Q: The target is a MATH domain-containing protein from Panicum virgatum, and the binder is a 71-residue minibinder.

Target sequence: MAAAATAMTASSHRAAFVEGTRQFDIVGYSALKALGRRHSVTSGTFRVAGRDWVLVCRFDPAALSDVSLKLLAAAADSGSGVTATASFTIHDPTGGSKPMQIGNGEAESIIFTPSSSSCKQAVPDAFRKWEARYVRDDRLRICCTVRVLEIRLLCQTGRTS

Starting design: MIEPPDYEIDNVTREEALLFVESLARIAAASGSENSRLRVTPDEVYYSDPSYILYAKRGRLRLSRSALARR

Modelled complex:
């Protein structure tokens, strides 16, 4: 009893971001626009911080409307979700034009859970005005940077004094 | 091939998938490529060239980089 009542642990934890970047090339861009209806294009799966992610690009009949990062269902037995941020840029595949930032550039941290598993950013109207500078050879290049928060135990000590 | 596609789209009809084939064939022609193959059946569309493979079945379209393009 006394040992349990006087034994307190002090933990030192470190929060760090694990970062990954995914380049997503949408080839056949004109065909996507020619569908003439709302639809979604889903990237292949990629891994960041031991988690599986996809990008989802939504088209309205006129143009690309938004880009999302989606966490695929991981068996996270903790149930605490995954805290991460995402940023998206549209790139000129030739490198001739500066990348265009999607959204406001300051991504808030989002908790990804099985029931709330995506982070969406609207494509700015500027993209529609300058589309021909970024869509080259019927290809659109989107880059996503994912930053996943990890909290790691560094040490654990008793503080019974 | 089991590798994940470069992208996929759900709810794509066979006729809509042919729009993608036309786009890929136009890209290939512009680059001087002549080694393309196309197979269309009542329920599938398959297209390949040195750069890309497209497969559409059961309303799902998948597009991938060809193994030749990776070498």
């Amino acid at each position: 009893m006394a040992a349990a009542a006087t034994a307190m642990t002090a933990s030192s934890h470190r929060a760090a971001f694990v970062e990954g970047t995914r380049q997503f090339d949408i080839v056949g861009y004109s065909a996507l626009k020619a569908l003439g209806r709302r639809h979604s294009v889903t990237s292949g799966t990629f891994r960041v911080a031991g988690r599986d992610w996809v990008l989802v690009c939504r088209f309205d009949p006129a143009a690309l409307s938004d880009v999302s990062l989606k966490l695929l269902a991981a068996a996270a037995d903790s149930g605490s979700g995954v805290t991460a941020t995402a940023s998206f840029t549209i790139h000129d595949p030739t490198g001739g034009s500066k990348p265009m930032q999607i959204g406001n550039g300051e991504a808030e941290s989002i908790i990804f859970t099985p029931s709330s598993s995506s982070c969406k950013q609207a494509v700015p109207d500027a993209f529609r005005k300058w589309e021909a500078r970024y869509v080259r050879d019927d290809r659109l290049r989107i880059c996503c940077t994912v930053r996943v928060l990890e909290i790691r135990l560094l040490c654990q000590t008793g503080r019974t004094s | 091939m089991i590798e994940p596609p470069d992208y996929e789209i759900d709810n794509v009809t066979r006729e809509e998938a042919l729009l993608f084939v036309e786009s890929l064939a136009r890209i290939a022609a512009a680059s001087g490529s002549e080694n393309s193959r196309l197979r269309v059946t009542p329920d599938e569309v398959y297209y390949s060239d040195p750069s890309y493979i497209l497969y559409a079945k059961r309303g799902r379209l998948r597009l991938s980089r060809s193994a030749l393009a990776r070498r």

How does this design sit on the target?

A: The structures and binding outcomes here are all computed, with none measured. The binder's first strand runs along a target strand, with backbone hydrogen bonds from binder P5 and D6 to target G44 and from binder E8 to target T42. Binder Y7 and I9 cover a hydrophobic patch around target V41. The binder's first helix lies across target A31, L32 and L35, with polar links to target R37 and D138. This is our working design until another improves on it.

Q: What do the binder replacements P4->E and F20->V do?

A: P4, in a loop, grazes target G44 and T45, while F20, in the helix, rests against target A31, L32 and L35. Predicted binding is weaker. E4 grazes target G44, and V20 only brushes target A31 and L32. Lost hydrophobic packing is a plausible cause, though the two effects cannot be separated.

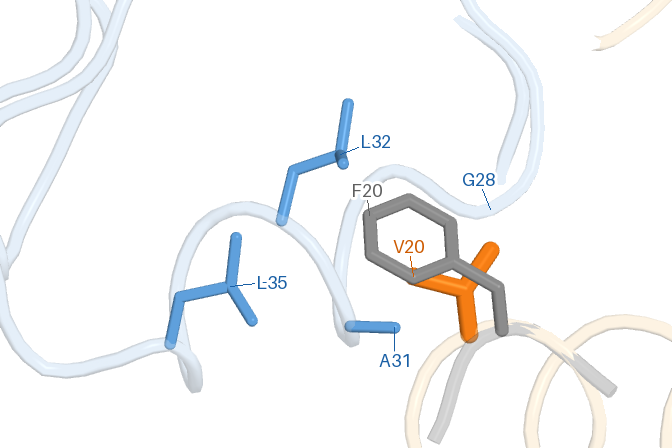
F20->V beside target A31, L32 and L35, with the old side chain gray, the new one orange and target residues blue. Here and below, any dashes link polar atoms that lie close in one sampled model; the description keeps to bonds found in a majority of the models.

Q: What about I9->L?

A: I9, on the first strand, sits against target L32 and V41. Predicted affinity decreases. Leucine reaches the same partners, so the contacts do not explain the loss. Perhaps isoleucine's branch near the backbone suits this strand better.

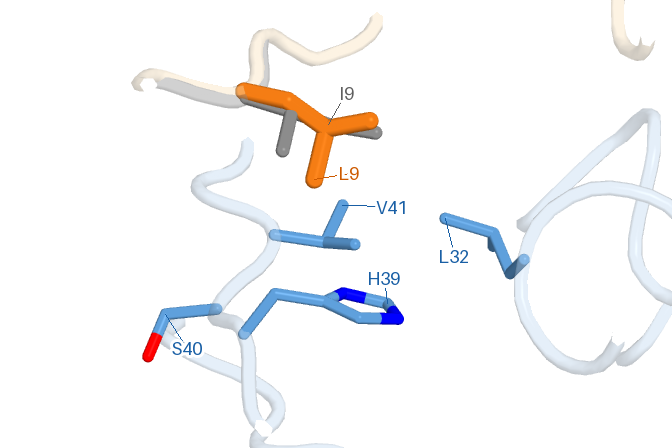
I9->L near target L32 and V41.

Q: And Y52->V?

A: Y52, on the fourth strand, leans on target V27. Predicted binding is about the same, and the replacement is not kept. Valine still meets target V27, suggesting that this contact needs no ring. Elsewhere, binder P5 and S23 lose their hydrogen bonds, perhaps offset by added packing against target A31 and L32.

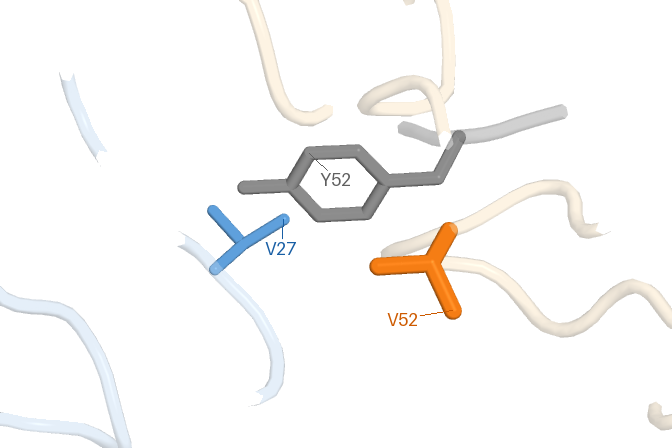
Y52->V beside target V27.

Q: How does E8->D fare?

A: E8 pairs its backbone with target T42. The replacement is predicted to weaken binding. D8 loses that hydrogen bond and only skims the target strand. The charge is unchanged, so aspartate's poorer tendency to form strands may be responsible.

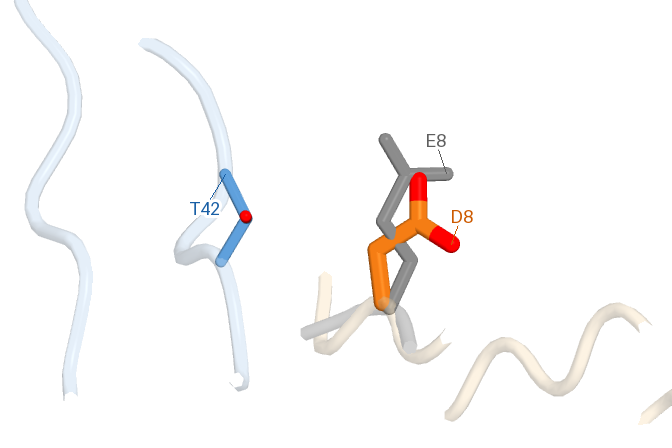
E8->D opposite target T42.

Q: What happens with I9->V and L19->F together?

A: I9 contacts target L32 and V41, and L19, in the helix, contacts target A34. The pair is predicted to be harmful. The shorter V9 loses target L32, while F19 adds target A31. The ring may fit poorly despite its extra contact, but either replacement could contribute.

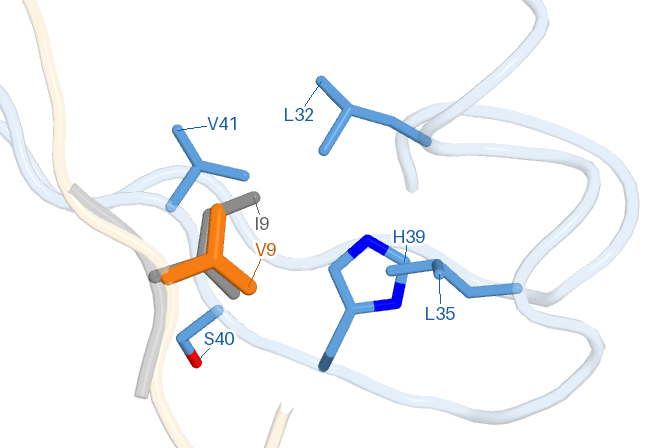
I9->V with target L32, L35 and V41.

Q: What about Y7->Q with R65->I?

A: Y7 lies against target F24, I26, V27 and V41 and hydrogen-bonds to the backbone of target V27. R65, on the fifth strand, has no lasting contact. Predicted affinity increases, and this becomes the working design.

Q7 keeps the hydrogen bond and all that packing except target I26, while I65 has no steady partner. Binder Y52 gains a hydrogen bond to target R139, and binder P5 loses its bond to target G44. Glutamine may do tyrosine's job with less bulk, or removing arginine may ease repulsion from target R139. Neither replacement can take sole credit.

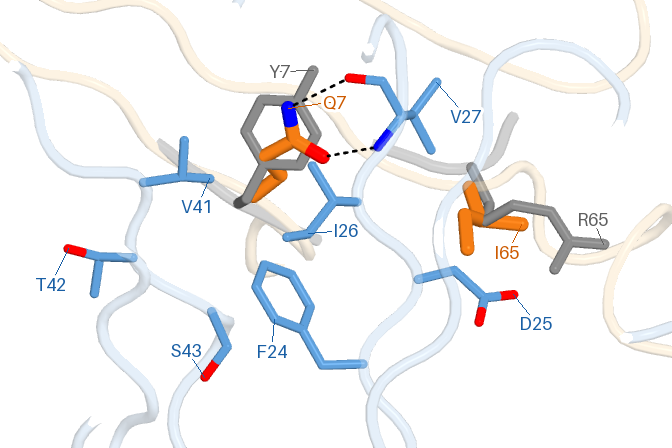
Y7->Q and R65->I, with target F24, I26, V27 and V41.

Q: What does I9->V do alone in this design?

A: I9 still touches target L32 and V41. The replacement is predicted to be harmless, but isoleucine stays. Valine retains only target V41. It branches near the backbone as isoleucine does, which may explain why it is tolerated when leucine is not. This casts suspicion on L19->F in the earlier pair, although the background differs.

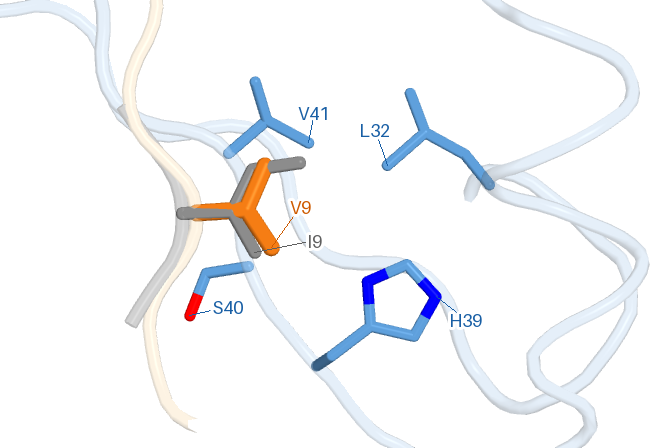
I9->V near target L32 and V41.

Q: And E16->Y?

A: E16, in the helix, rests on target L35 and forms a salt bridge with target R37. Predicted binding is far weaker. The binder cannot be placed reliably, so its new contacts are unknown. Giving up the charge pair for a bulky, neutral ring is a likely cause.

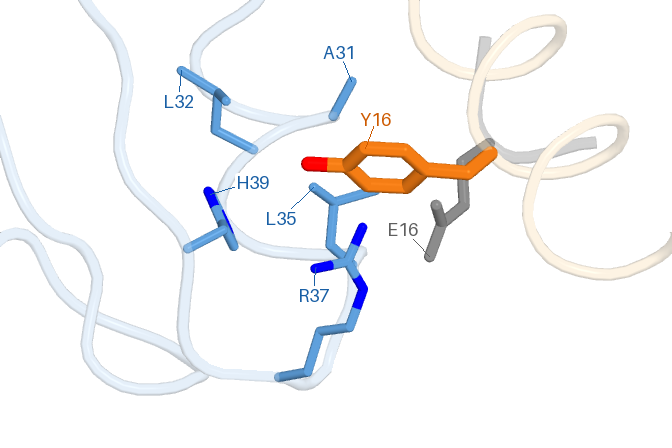
E16->Y laid onto the earlier design's pose, near target L35 and R37.

Q: How about S23->L and L24->I, further along the helix?

A: S23 hydrogen-bonds to target D138, and L24 brushes target V27. Predicted affinity decreases. L23 now meets target A31, I24 grazes target G28, and binder I65 reaches target V27. Leucine has no hydroxyl, and the added packing may not repay the lost hydrogen bond.

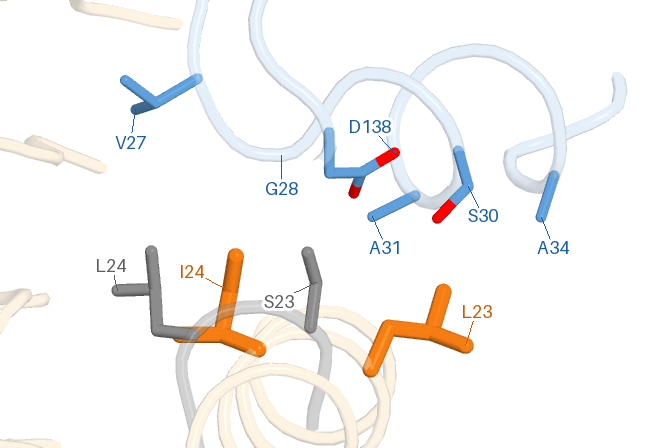
S23->L and L24->I near target V27, G28, A31 and D138.

Q: What does P5->G do?

A: P5, just before the first strand, only lightly touches target G44 in the working design. The replacement is predicted to be harmful. Glycine holds no steady contact. Proline restricts the backbone, so it may help line up the strand for pairing.

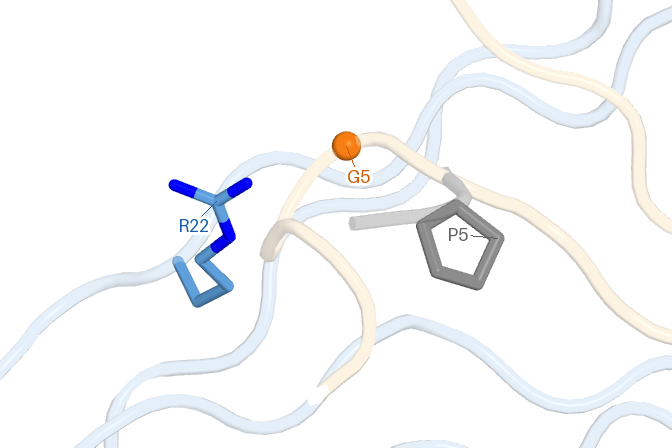
P5->G near target R22, with the old binder laid onto the new pose.

Q: And R26->K?

A: R26, in the helix, hydrogen-bonds to target S30 and forms a salt bridge with target D138. Predicted affinity is essentially unchanged, and arginine stays. Lysine maintains neither contact, suggesting that they add little, perhaps because water competes for these polar groups.

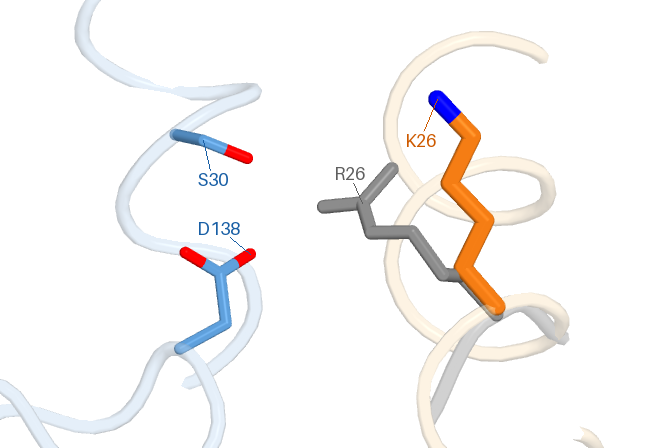
R26->K with target S30 and D138.

Q: What about A29->R?

A: A29 sits late in the helix with no stable target contact. Predicted binding is stronger, so R29 joins the working design. Arginine has no stable partner either, leaving the gain unexplained by contacts. An effect on the helix or on overall charge is possible.

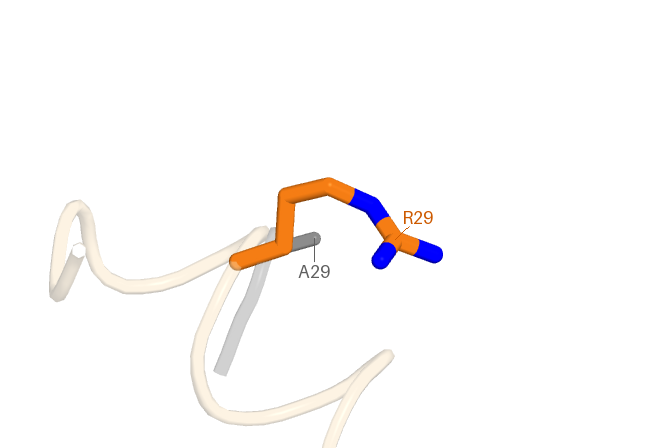
A29->R, with no target residue close enough to draw.

Q: How does E8->Q fare?

A: E8 makes its backbone hydrogen bond to target T42. The replacement is predicted to be harmless, though it is not carried forward. Glutamine preserves the bond. Taken with the aspartate result, this suggests that strand geometry matters more here than charge.

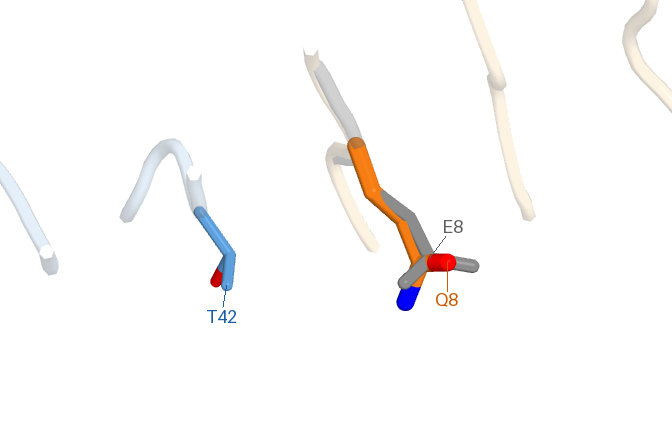
E8->Q opposite target T42.

Q: What happens with F20->I, I27->V and S31->R, all in the helix?

A: F20 covers target A31, L32 and L35, I27 touches target D137, and S31 has no steady partner. Together, the replacements are predicted to strengthen binding, and all enter the working design.

I20 keeps target L32, binder V27 stays against target D137, and R31 forms a salt bridge with that aspartate. Binder I65 meets target V27, and the backbones of binder A69 and R70 hydrogen-bond to target R139 and R141, respectively. Binder R26 loses its salt bridge. The new charge pair and tail contacts may outweigh the lost ring, but no replacement is tested alone.

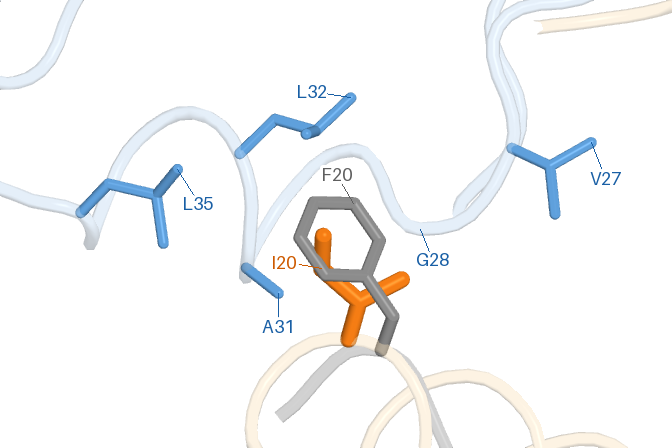
F20->I facing target A31, L32 and L35.

Q: And V12->P, R31->S and Y52->F?

A: V12, in a loop, grazes target R37, and R31 pairs with target D137. Y52 touches target V27 and hydrogen-bonds to target R139. Predicted affinity decreases sharply. No dependable arrangement of the complex emerges. The replacements remove a pairing charge and a hydroxyl, and proline could distort the loop, so any of them might contribute.

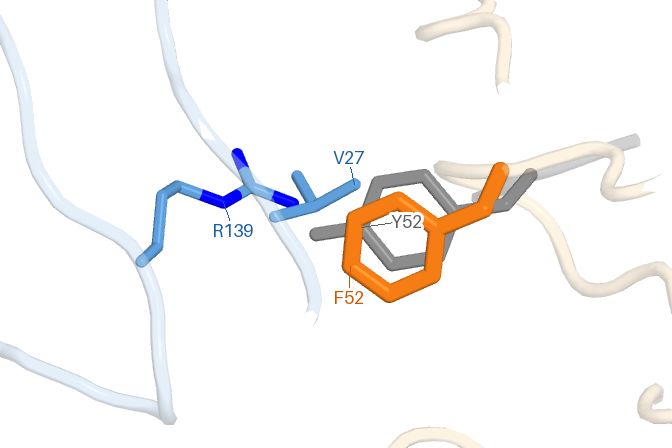
Y52->F with target V27 and R139.

Q: What about S23->A with L68->A?

A: S23 bonds to target D138, while L68, in the tail, has no lasting contact. Predicted binding is much weaker. A23 rests on target A31 without the hydrogen bond. Despite some added packing elsewhere, binder V27 and R31 lose target D137, and binder A69 loses target R139. Serine may hold the helix beside this acidic loop, though L68->A could also unsettle the tail.

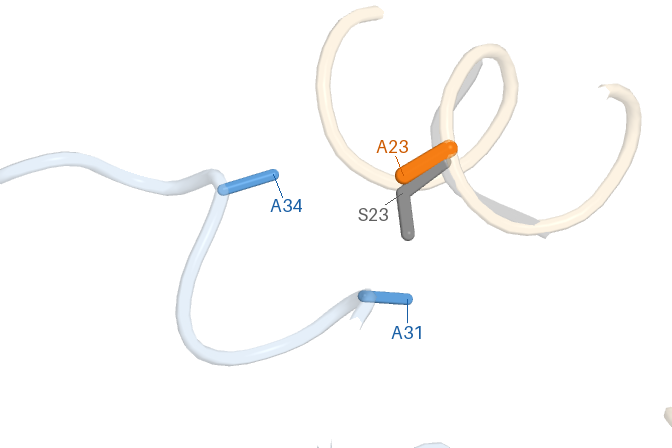
S23->A near target A31 and A34, with the old binder laid onto the new pose.

Q: And S23->A with E3->D?

A: S23 has the same bond to target D138, and E3, in the opening loop, has no steady partner. This pair is predicted to be very harmful. D3 remains free, and A23 only skims target A31. Binder Q7 gains target F24, but the tail's bonds to target R139 and R141 disappear. The shared S23->A is the likeliest cause of both large losses, although it is never isolated.

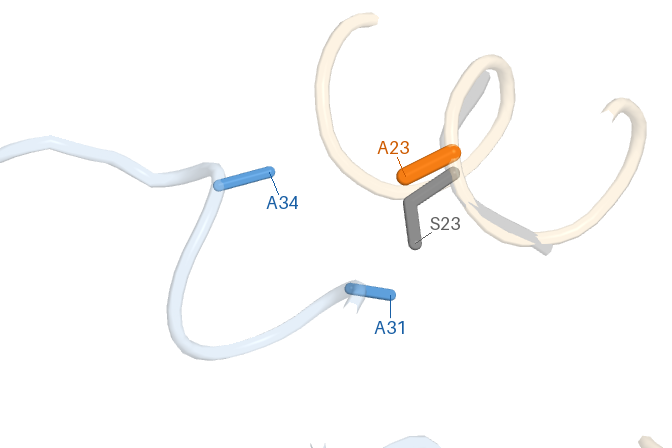
S23->A beside target A31 and A34, with the old binder overlaid on the new pose.

Q: What do S51->L and I53->R do?

A: Neither S51, in a loop, nor I53, on the fourth strand, engages the target steadily. Predicted binding stays about level, and neither replacement is kept. The new side chains also lack partners. Binder R26 bonds to target S30 and D138 again, with no evident benefit.

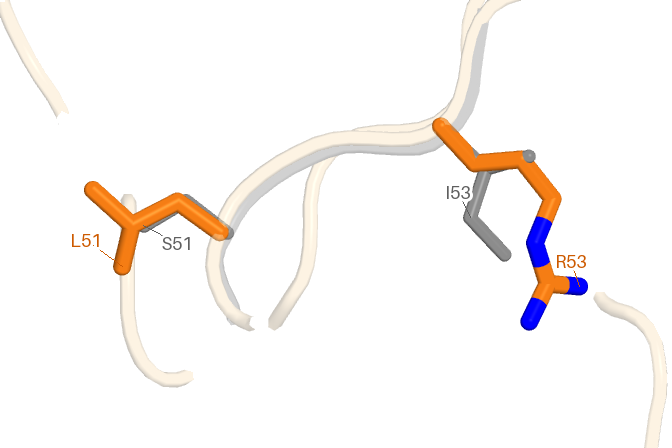
S51->L and I53->R, with no target residue close enough to draw.

Q: How about E8->W, L63->W and I65->R?

A: E8 pairs with target T42, while L63 and I65, on the fifth strand, press against target V27. Predicted affinity decreases greatly. W8 keeps the backbone bond and adds packing on target T42, and W63 reaches target V27 and L32. However, R65 sits near the positive target R139, and the tail's hydrogen bonds are lost. Repulsion is a plausible cause, though the bulky tryptophans may contribute.

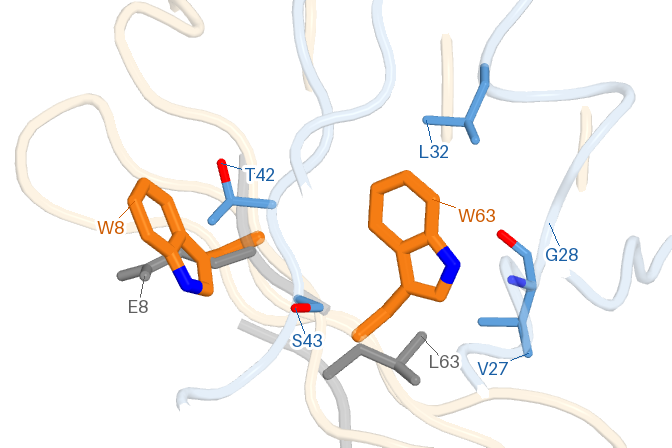
E8->W and L63->W with target V27, L32 and T42.

Q: Which design is best overall?

A: The one carrying Y7->Q, F20->I, I27->V, A29->R, S31->R and R65->I. Its predicted binding is far stronger than the starting design's, and its interface is modelled with confidence.

Final design: MIEPPDQEIDNVTREEALLIVESLARVARARGSENSRLRVTPDEVYYSDPSYILYAKRGRLRLSISALARR

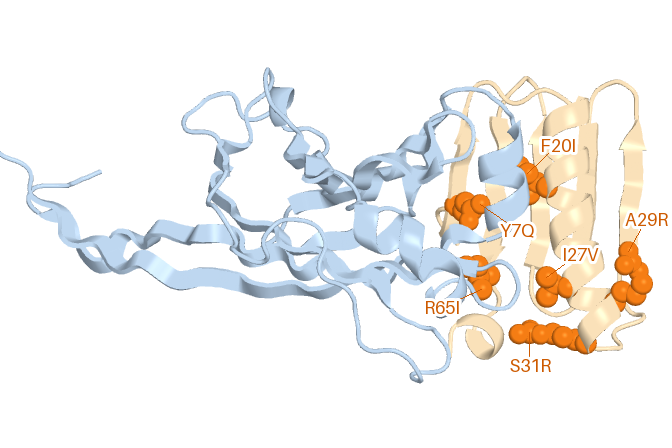
The whole final complex, with the target pale blue, the binder pale orange and side chains that differ from the start as orange spheres.

Q: What does this target want from a binder?

A: The predictions favor a strand paired with target T42 and G44. On the binder, that means proline at 5, glutamate or glutamine at 8, and isoleucine or valine at 9. They favor hydrophobic side chains at binder 20, against target L32, and at 52, 63 and 65, around target V27, whose backbone bonds to binder Q7.

Along the helix, they favor binder E16 opposite target R37, the hydroxyl of binder S23 at target D138, and binder R31 opposite target D137. Arginine at binder 29 is predicted to help without a steady contact. Support for binder positions 7, 20, 23, 31, 63 and 65 comes only from combined replacements.

The predictions argue against glycine at binder 5, aspartate at 8, leucine at 9 and tyrosine at 16. Less directly, they also disfavor losing the hydroxyl at 23 or placing a positive charge near target R139.